Side-chain variants of a nanobody against a YdhG-like protein

The target is a YdhG-like domain-containing protein from Bacilli.

Target sequence: MDVLETYLTSIEDPVKQEKLRALFAAITKKFPDLVPVIKWNQPMFTAHETFIIGFSVSKPHFSVSPETKCLEQFADAIEKAGYSHTDNIFRIKWTEPIDQALIEDMIAFNLKDKAEMTRFWR

Starting nanobody, numbered sequentially along the chain: QLQLVESGGGLVQAGGSLRLSCTASGSTKWMGWFRQGPGKEREFVASINLVDGSIFYVDSVKGRFTISRDNAKNTLYLQMNSLKSEDTAVYYCAASTDEDPIFPDHWGKGTRVTVSS

Modelled complex:
Amino acid sequence: MDVLETYLTSIEDPVKQEKLRALFAAITKKFPDLVPVIKWNQPMFTAHETFIIGFSVSKPHFSVSPETKCLEQFADAIEKAGYSHTDNIFRIKWTEPIDQALIEDMIAFNLKDKAEMTRFWR
Amino acid sequence: QLQLVESGGGLVQAGGSLRLSCTASGSTKWMGWFRQGPGKEREFVASINLVDGSIFYVDSVKGRFTISRDNAKNTLYLQMNSLKSEDTAVYYCAASTDEDPIFPDHWGKGTRVTVSS
């Protein structure tokens, strides 16, 4: 969490900042072996130096990038949650509830699918 | 709909150089390059913020690749020097309409770069 704090404090809207802080804290609690990093100004969670899941913010939403394979695996669940998506990100409006269980399932999928990965990207 | 059209790929010997180009049909905040090797996902290579000029590179290309833009032509470039066999990939021009330097929402069709040993 400490490495992510610089990113979080850069978010001027305290409601948005706290929403992401709560999400990152929940991820860290559920998956304590994940290593949070800031790369290319974006917060990410990694395992054995591989990318697991990343985030970015904009004014109307934040984006979640779990890599294309994971996004395809969970496409129906993303649509059921009401989130828009491309082939490599999905977006959660700041006014929408965060489906935390979905994000946790994506992380678990990537941890298993990438268990033997030695590259940063899949 | 934003359109991205790449060109400049080809076959080059290790140690050689290539310059990739990408023409965008509209305005965007971040543009960049990703690449996809056989059996892999698209991985980040480089990006540039079109407003403030901030630039990011993946570590494996830093010092060898240079991203730049010609604002008048709405064209993005990637100068690739000291090419290695591991640089062999399809290179995609990418863009983000948001403040997202490495998670793009628009893609070109790609241009193939093959680096022979």

All structures and binding outcomes described here come from computation, and none has been measured.

1. In this model, F103Y, in the binder's third complementarity-determining region (CDR3), appears to leave the binder worse at binding the target. The original phenylalanine lies against the target's strand residues Q42, F51, G54, F55 and S65 and its loop residue I89. With tyrosine, the binder docks differently and the ring meets target W40 and W121 instead. The original site probably lacks the room or the hydrogen-bond partner that a buried hydroxyl needs. The starting sequence remains the best design so far.

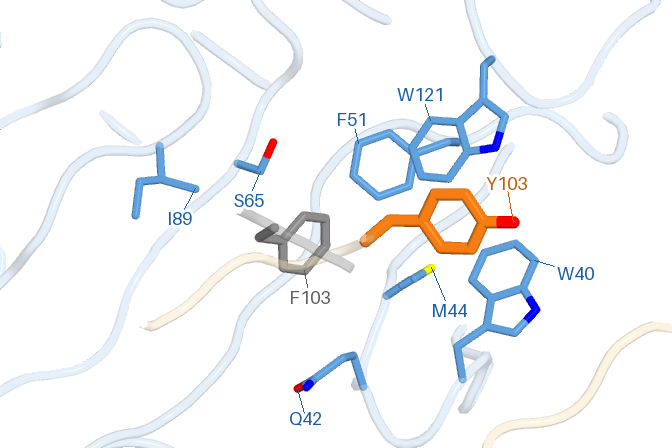
F103Y, with the old side chain in gray, the new one in orange, and target W40, Q42, M44, F51, S65, I89 and W121 in blue. In every panel, a dashed line is a polar contact in that particular model; the text counts only contacts that most of the models share.

2. Should D100Q be adopted in CDR3, the target is predicted to be held more weakly. The aspartate rests against target S56 and hydrogen-bonds to it, whereas the longer, neutral glutamine only grazes target Q42. The binder shifts: its F103 gains contact with target W121 and its K40 moves away from the like charge of target R119, but its E41 loses packing and a backbone hydrogen bond at target T68. The extra length may be hard to accommodate beside the target's strand, and the edit is dropped.

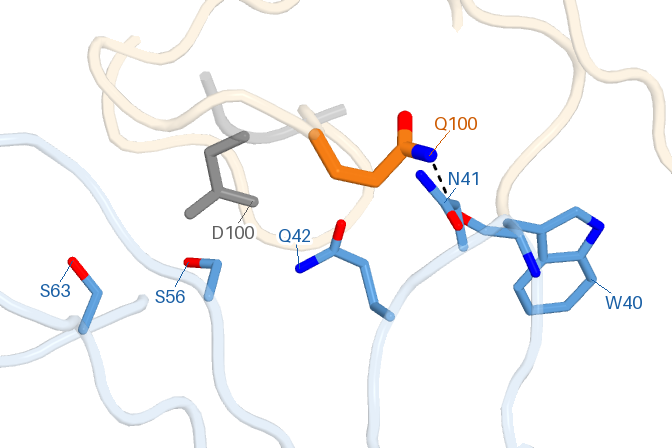
D100Q, with target W40, N41, Q42, S56 and S63.

3. In the P101Y variant, the binder's predicted hold on the target is far weaker. This CDR3 proline sits against target Q42, and with tyrosine in its place no reliable bound arrangement emerges. Proline restricts the backbone while taking up little room, so a large aromatic replacement may both loosen the loop and crowd the interface. P101 stays.

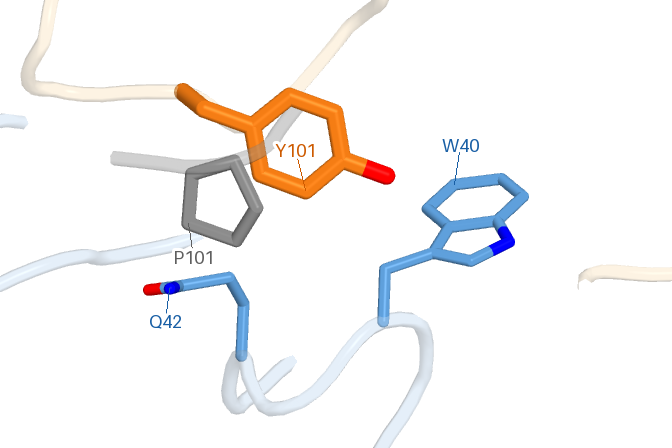
P101Y, with target W40 and Q42.

4. F103Q appears, in the model, to make the binder much worse at binding the target. The broad contact between phenylalanine and the target's strands gives way to a complex too uncertain to describe. Glutamine has considerable reach, but it is flexible and polar, and probably cannot cover the surface around target F51, G54 and F55 as a flat hydrophobic ring does. F103 is retained.

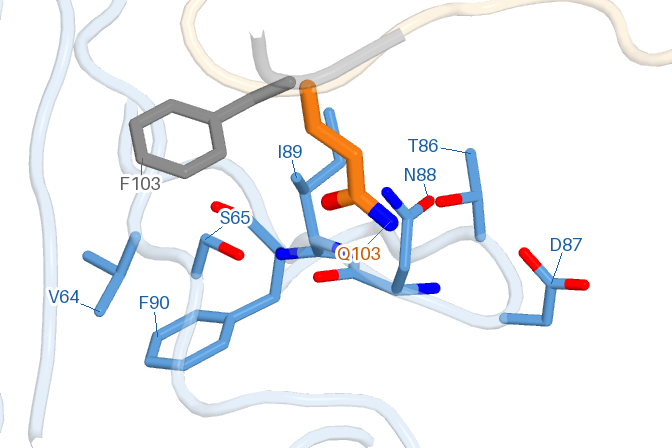
F103Q laid onto the earlier design's pose, with target V64, S65, N88, I89 and F90.

5. If P101V is adopted, the target is expected to be held far more weakly. The binder has no dependable placement, so it is unclear whether valine could inherit the contact with target Q42. Valine is nonpolar and close to proline in size, yet like tyrosine it fares badly. This suggests that the backbone constraint of proline matters more than its bulk, and proline is kept.

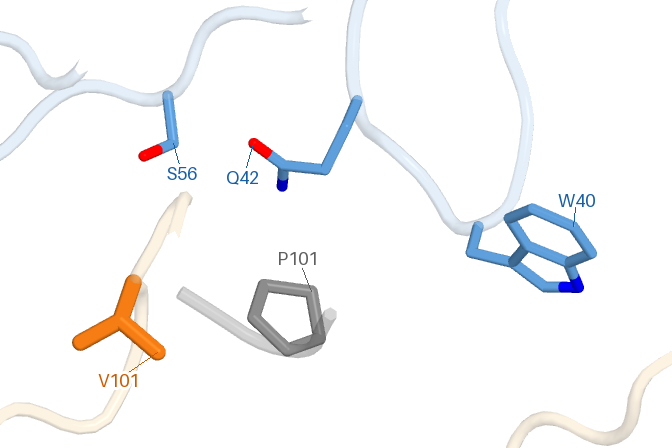
P101V laid onto the earlier design's pose, with target W40, Q42 and S56.

6. With P104I, further along CDR3, the binder's computed grip on the target is far weaker. P104 hydrogen-bonds through its backbone to N88 in a target loop, while the isoleucine design settles into no trustworthy complex. Isoleucine has the same backbone carbonyl to offer, so the proline ring probably serves to orient that group and the neighbouring binder F103. The edit is set aside.

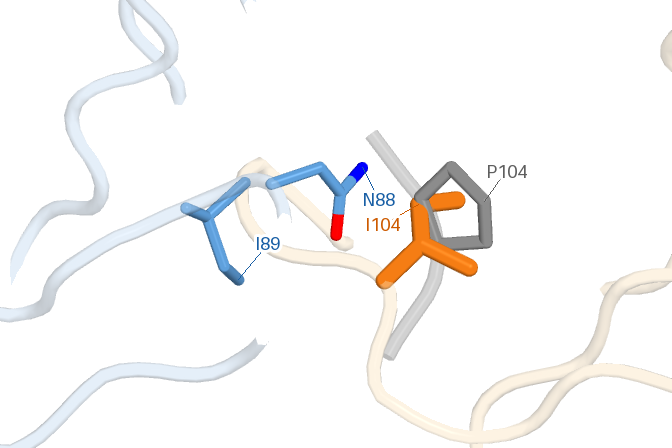
P104I laid onto the earlier design's pose, with target N88 and I89.

7. In this model, F103N appears to leave the binder far less able to bind the target. No convincing docking is found, so new contacts cannot be assigned. Asparagine is short and polar, and would be expected to leave much of the phenylalanine's site on the target's strands uncovered. Taken with tyrosine and glutamine, it points to a need for a wholly nonpolar ring, and F103 stays.

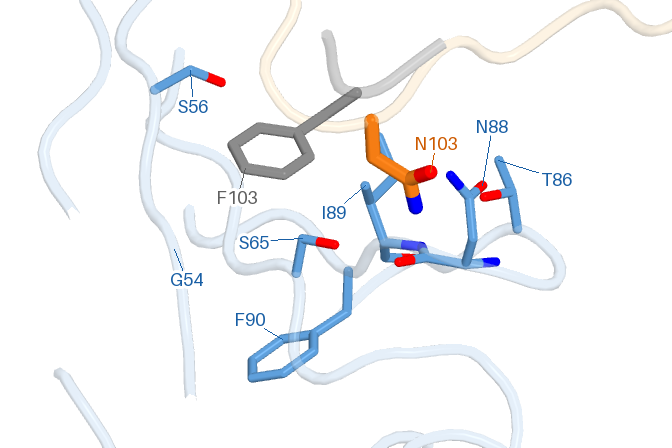
F103N laid onto the earlier design's pose, with target G54, S56, S65, N88 and I89.

8. Should F56Y be adopted, at the end of the binder's CDR2, the target is predicted to be held about as tightly as before. Both rings lie against the target's loop residues W40 and N41. The added hydroxyl forms no new interaction and seems simply to be tolerated in this setting. The starting sequence is still the best design so far.

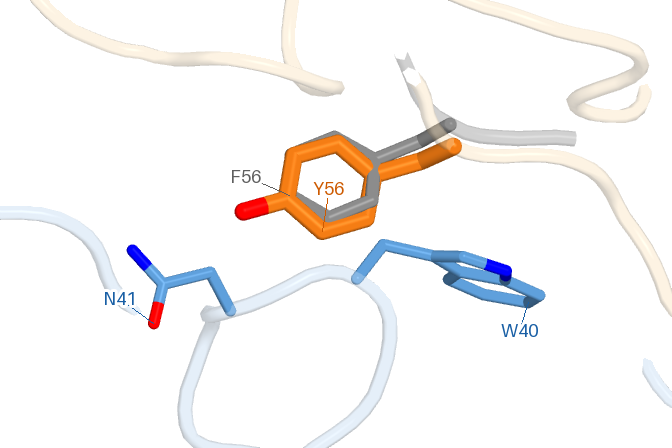
F56Y, with target W40 and N41.

9. In the I102L variant, the binder's modelled hold on the target is much weaker. This CDR3 isoleucine nestles against target W40, Q42 and M44, but the leucine design cannot be placed with any certainty. The two side chains share their size and hydrophobic character, so shape is the likely cause. Moving the branch away from the β-carbon changes both the space occupied and the backbone's preferences. The edit is not kept.

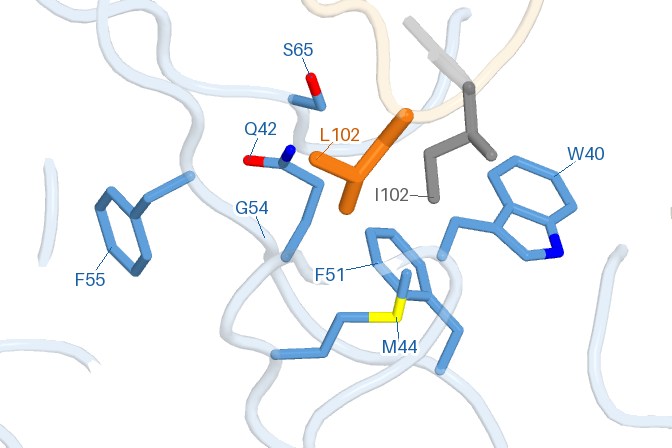
I102L, with target W40, Q42, M44, F51, G54, F55 and S65.

10. D105Y, near the end of CDR3, appears in the model to leave the binder far worse at binding the target. The aspartate forms a salt bridge with R91 on a target strand. Tyrosine removes the charge and adds a bulky ring, and no well-defined complex results. Either change could contribute, and D105 is retained.

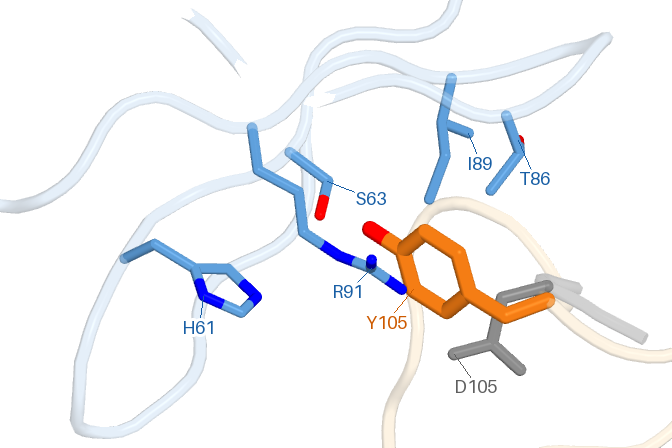
D105Y laid onto the earlier design's pose, with target H61, S63, T86, I89 and R91.

11. If I102V is adopted, the target is predicted to be held more tightly. Valine keeps the contacts with target W40 and Q42 but no longer reaches M44. The binder's F103 now touches that methionine, as well as target W121. Unlike leucine, valine preserves the β-branch, and its smaller size plausibly lets the adjacent ring seat more fully. This becomes the best design so far, and I102V is carried forward.

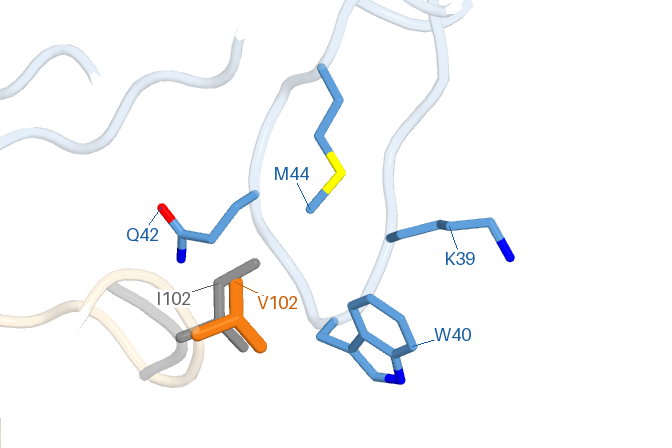
I102V, with target K39, W40, Q42 and M44.

12. With F56Y now made alongside V102, the binder's predicted hold is weaker than that of the best design so far. Phenylalanine touches both W40 and N41 of the target, whereas tyrosine here keeps only W40. The same edit is neutral in design 8, where the N41 contact survives, so tolerance of the hydroxyl may depend on exactly how the binder sits. F56 stays.

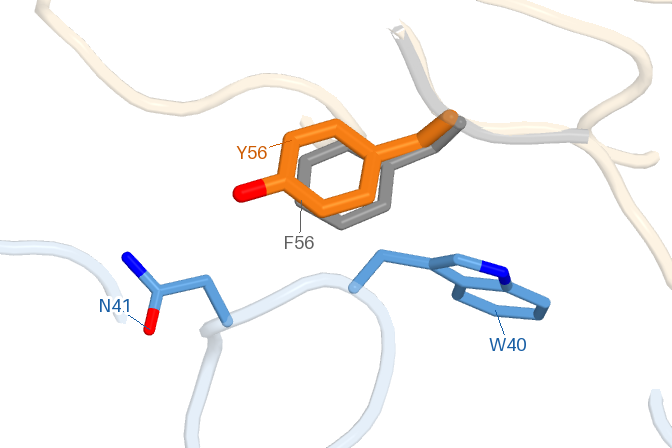
F56Y in the V102 design, with target W40 and N41.

13. In this model, F56L appears to make the binder worse at binding the target. Leucine still meets target W40 but loses N41. Elsewhere, binder F44 parts from target W121, and binder W107 loses both its hydrogen bond to target D87 and its contact with N88. The phenyl ring may therefore help position the binder's framework across the wider interface. The edit is dropped.

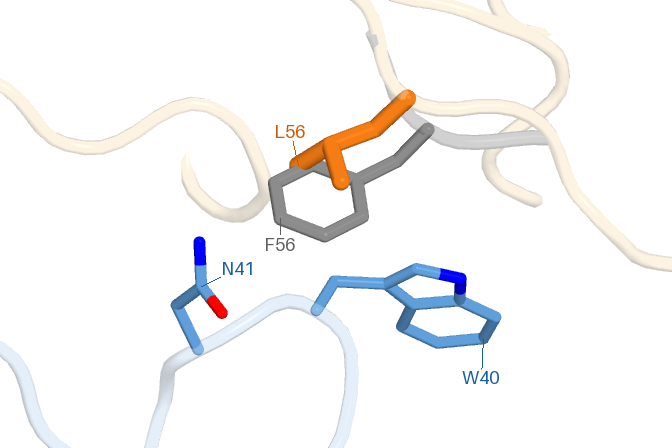
F56L, with target W40 and N41.

14. Should P104Y be adopted, the target is expected to be held far more weakly. The proline design has a backbone hydrogen bond to target N88, while the tyrosine design yields no credible bound structure. An aliphatic and an aromatic replacement both fare badly here, which supports the inference that proline is shaping the loop. P104 is kept.

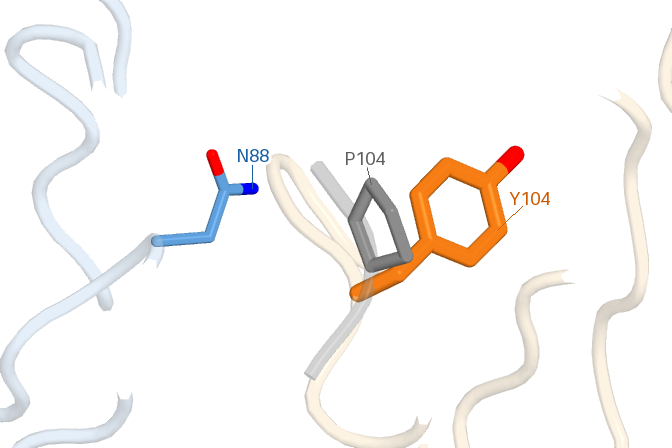
P104Y laid onto the earlier design's pose, with target N88.

15. In the E99D variant, the binder's computed hold on the target is stronger. This CDR3 glutamate only brushes target Q42 and V57, and the aspartate only brushes Q42, so direct contacts do not explain the gain. Nearby, binder V102 gains contact with target W121, and binder D105 presses against target R91. A shorter side chain of the same charge may let the loop settle better. The best design so far now carries E99D and I102V.

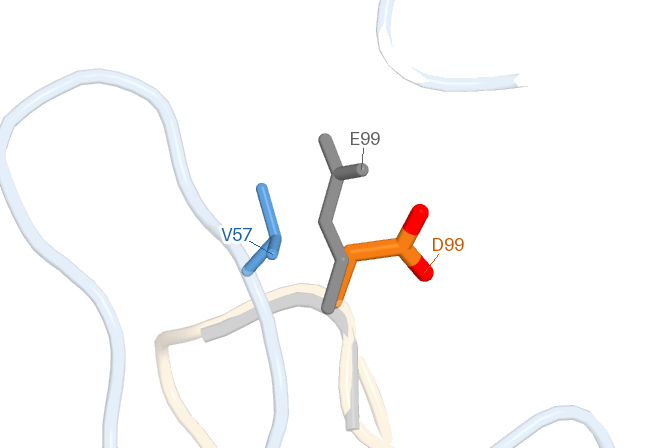
E99D, with target V57.

16. D100S appears, in the model, to leave the binder better at binding the target. Serine gives up the aspartate's contacts with target S56 and hydrogen-bonds to target Q42. Binder D98 takes over the bond to S56 and gains contact with target V57, while the backbone of binder D99 bonds to Q42. In exchange, D98 loses its contact with target S58 and its salt bridge to R91, and binder V102 leaves target W121. The small side chain seems to permit a hydrogen-bond network worth more than those losses. D100S joins the best design so far.

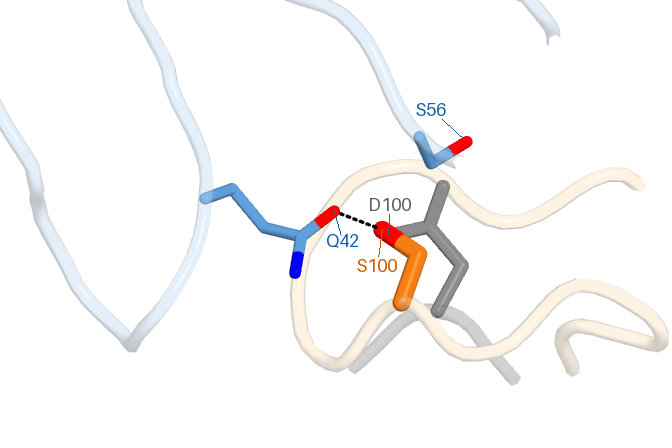
D100S, with target Q42 and S56.

17. If D105I is adopted, the target is predicted to be held much more weakly. In the best design so far, the aspartate lies against target I89 and pairs with R91. With isoleucine the binder takes up a different position, in which the new side chain scarcely reaches target W40. As with tyrosine, hydrophobic bulk seems a poor substitute for the charge pair, and D105 stays.

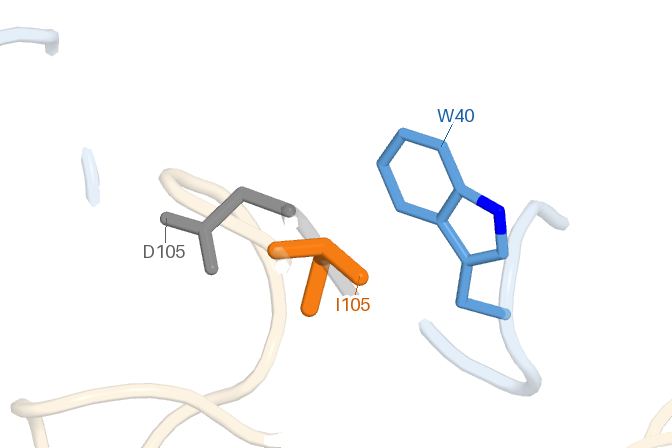
D105I, with the old binder laid onto the new pose and target W40 drawn.

18. In the S100N variant, the binder's modelled grip on the target is far weaker. Asparagine abandons the serine's bond to target Q42 and instead touches and hydrogen-bonds to target S56, much as aspartate does. Binder D98 loses target S56 and V57 and returns to S58, and the backbone of binder D99 loses its bond to Q42. Since asparagine is also neutral, the advantage of serine probably lies in its size and hydroxyl geometry more than in the removal of charge. S100 is retained.

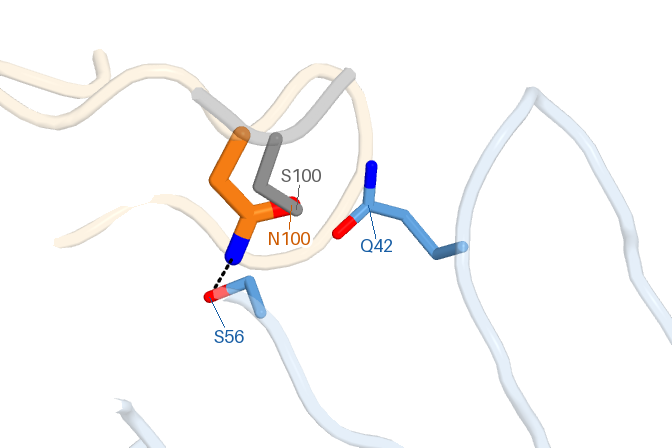
S100N, with target Q42 and S56.

19. In this model, D105N appears to leave the binder far worse at binding the target. The contact with target I89 and the salt bridge to R91 both disappear, and the binder docks another way, with asparagine just skimming target N88. Asparagine nearly matches aspartate in shape, making this the clearest sign that the negative charge matters here. The edit is not kept.

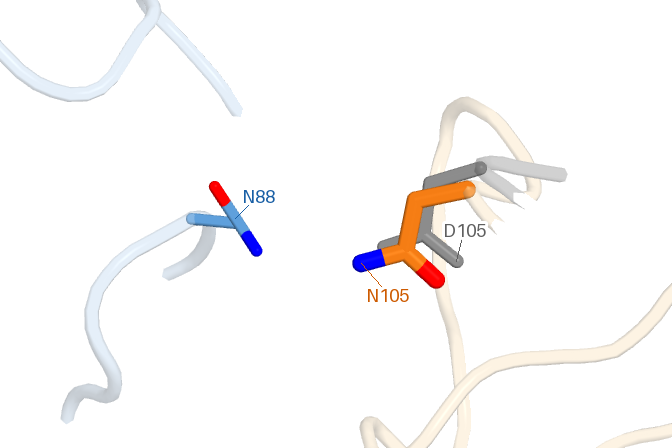
D105N, with the old binder laid onto the new pose and target N88 drawn.

The best design overall is design 16, which combines E99D, D100S and I102V. It is predicted to bind far better than the starting nanobody, and its interface is modelled with confidence.

Final sequence: QLQLVESGGGLVQAGGSLRLSCTASGSTKWMGWFRQGPGKEREFVASINLVDGSIFYVDSVKGRFTISRDNAKNTLYLQMNSLKSEDTAVYYCAASTDDSPVFPDHWGKGTRVTVSS

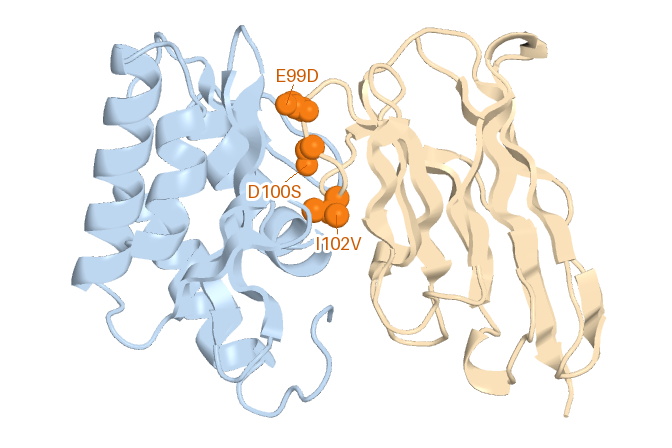
The whole final complex, with the target in pale blue, the binder in pale orange, and the side chains changed by E99D, D100S and I102V as orange spheres.

The predictions favor a binder whose CDR3 lays a nonpolar aromatic ring, F103, across the target's strands around M44, F51, G54 and F55. They favor a small β-branched neighbour, V102, against target W40 and Q42, and prolines at binder positions 101 and 104, probably to hold the loop's shape. On the polar side, they favor short side chains at binder positions 99 and 100: the D99 backbone bonds to target Q42 and V57, S100 bonds to Q42, and binder D98 is left free to bond to target S56, H61 and S63. Binder position 105 calls for a carboxylate facing target R91, and position 56 is best served by phenylalanine against target W40 and N41. The changes to avoid in the binder, on these predictions, are polar groups at 103, leucine at 102 or 56, tyrosine at 56 alongside V102, amide side chains at 100, replacement of either proline, and loss of the charge at 105.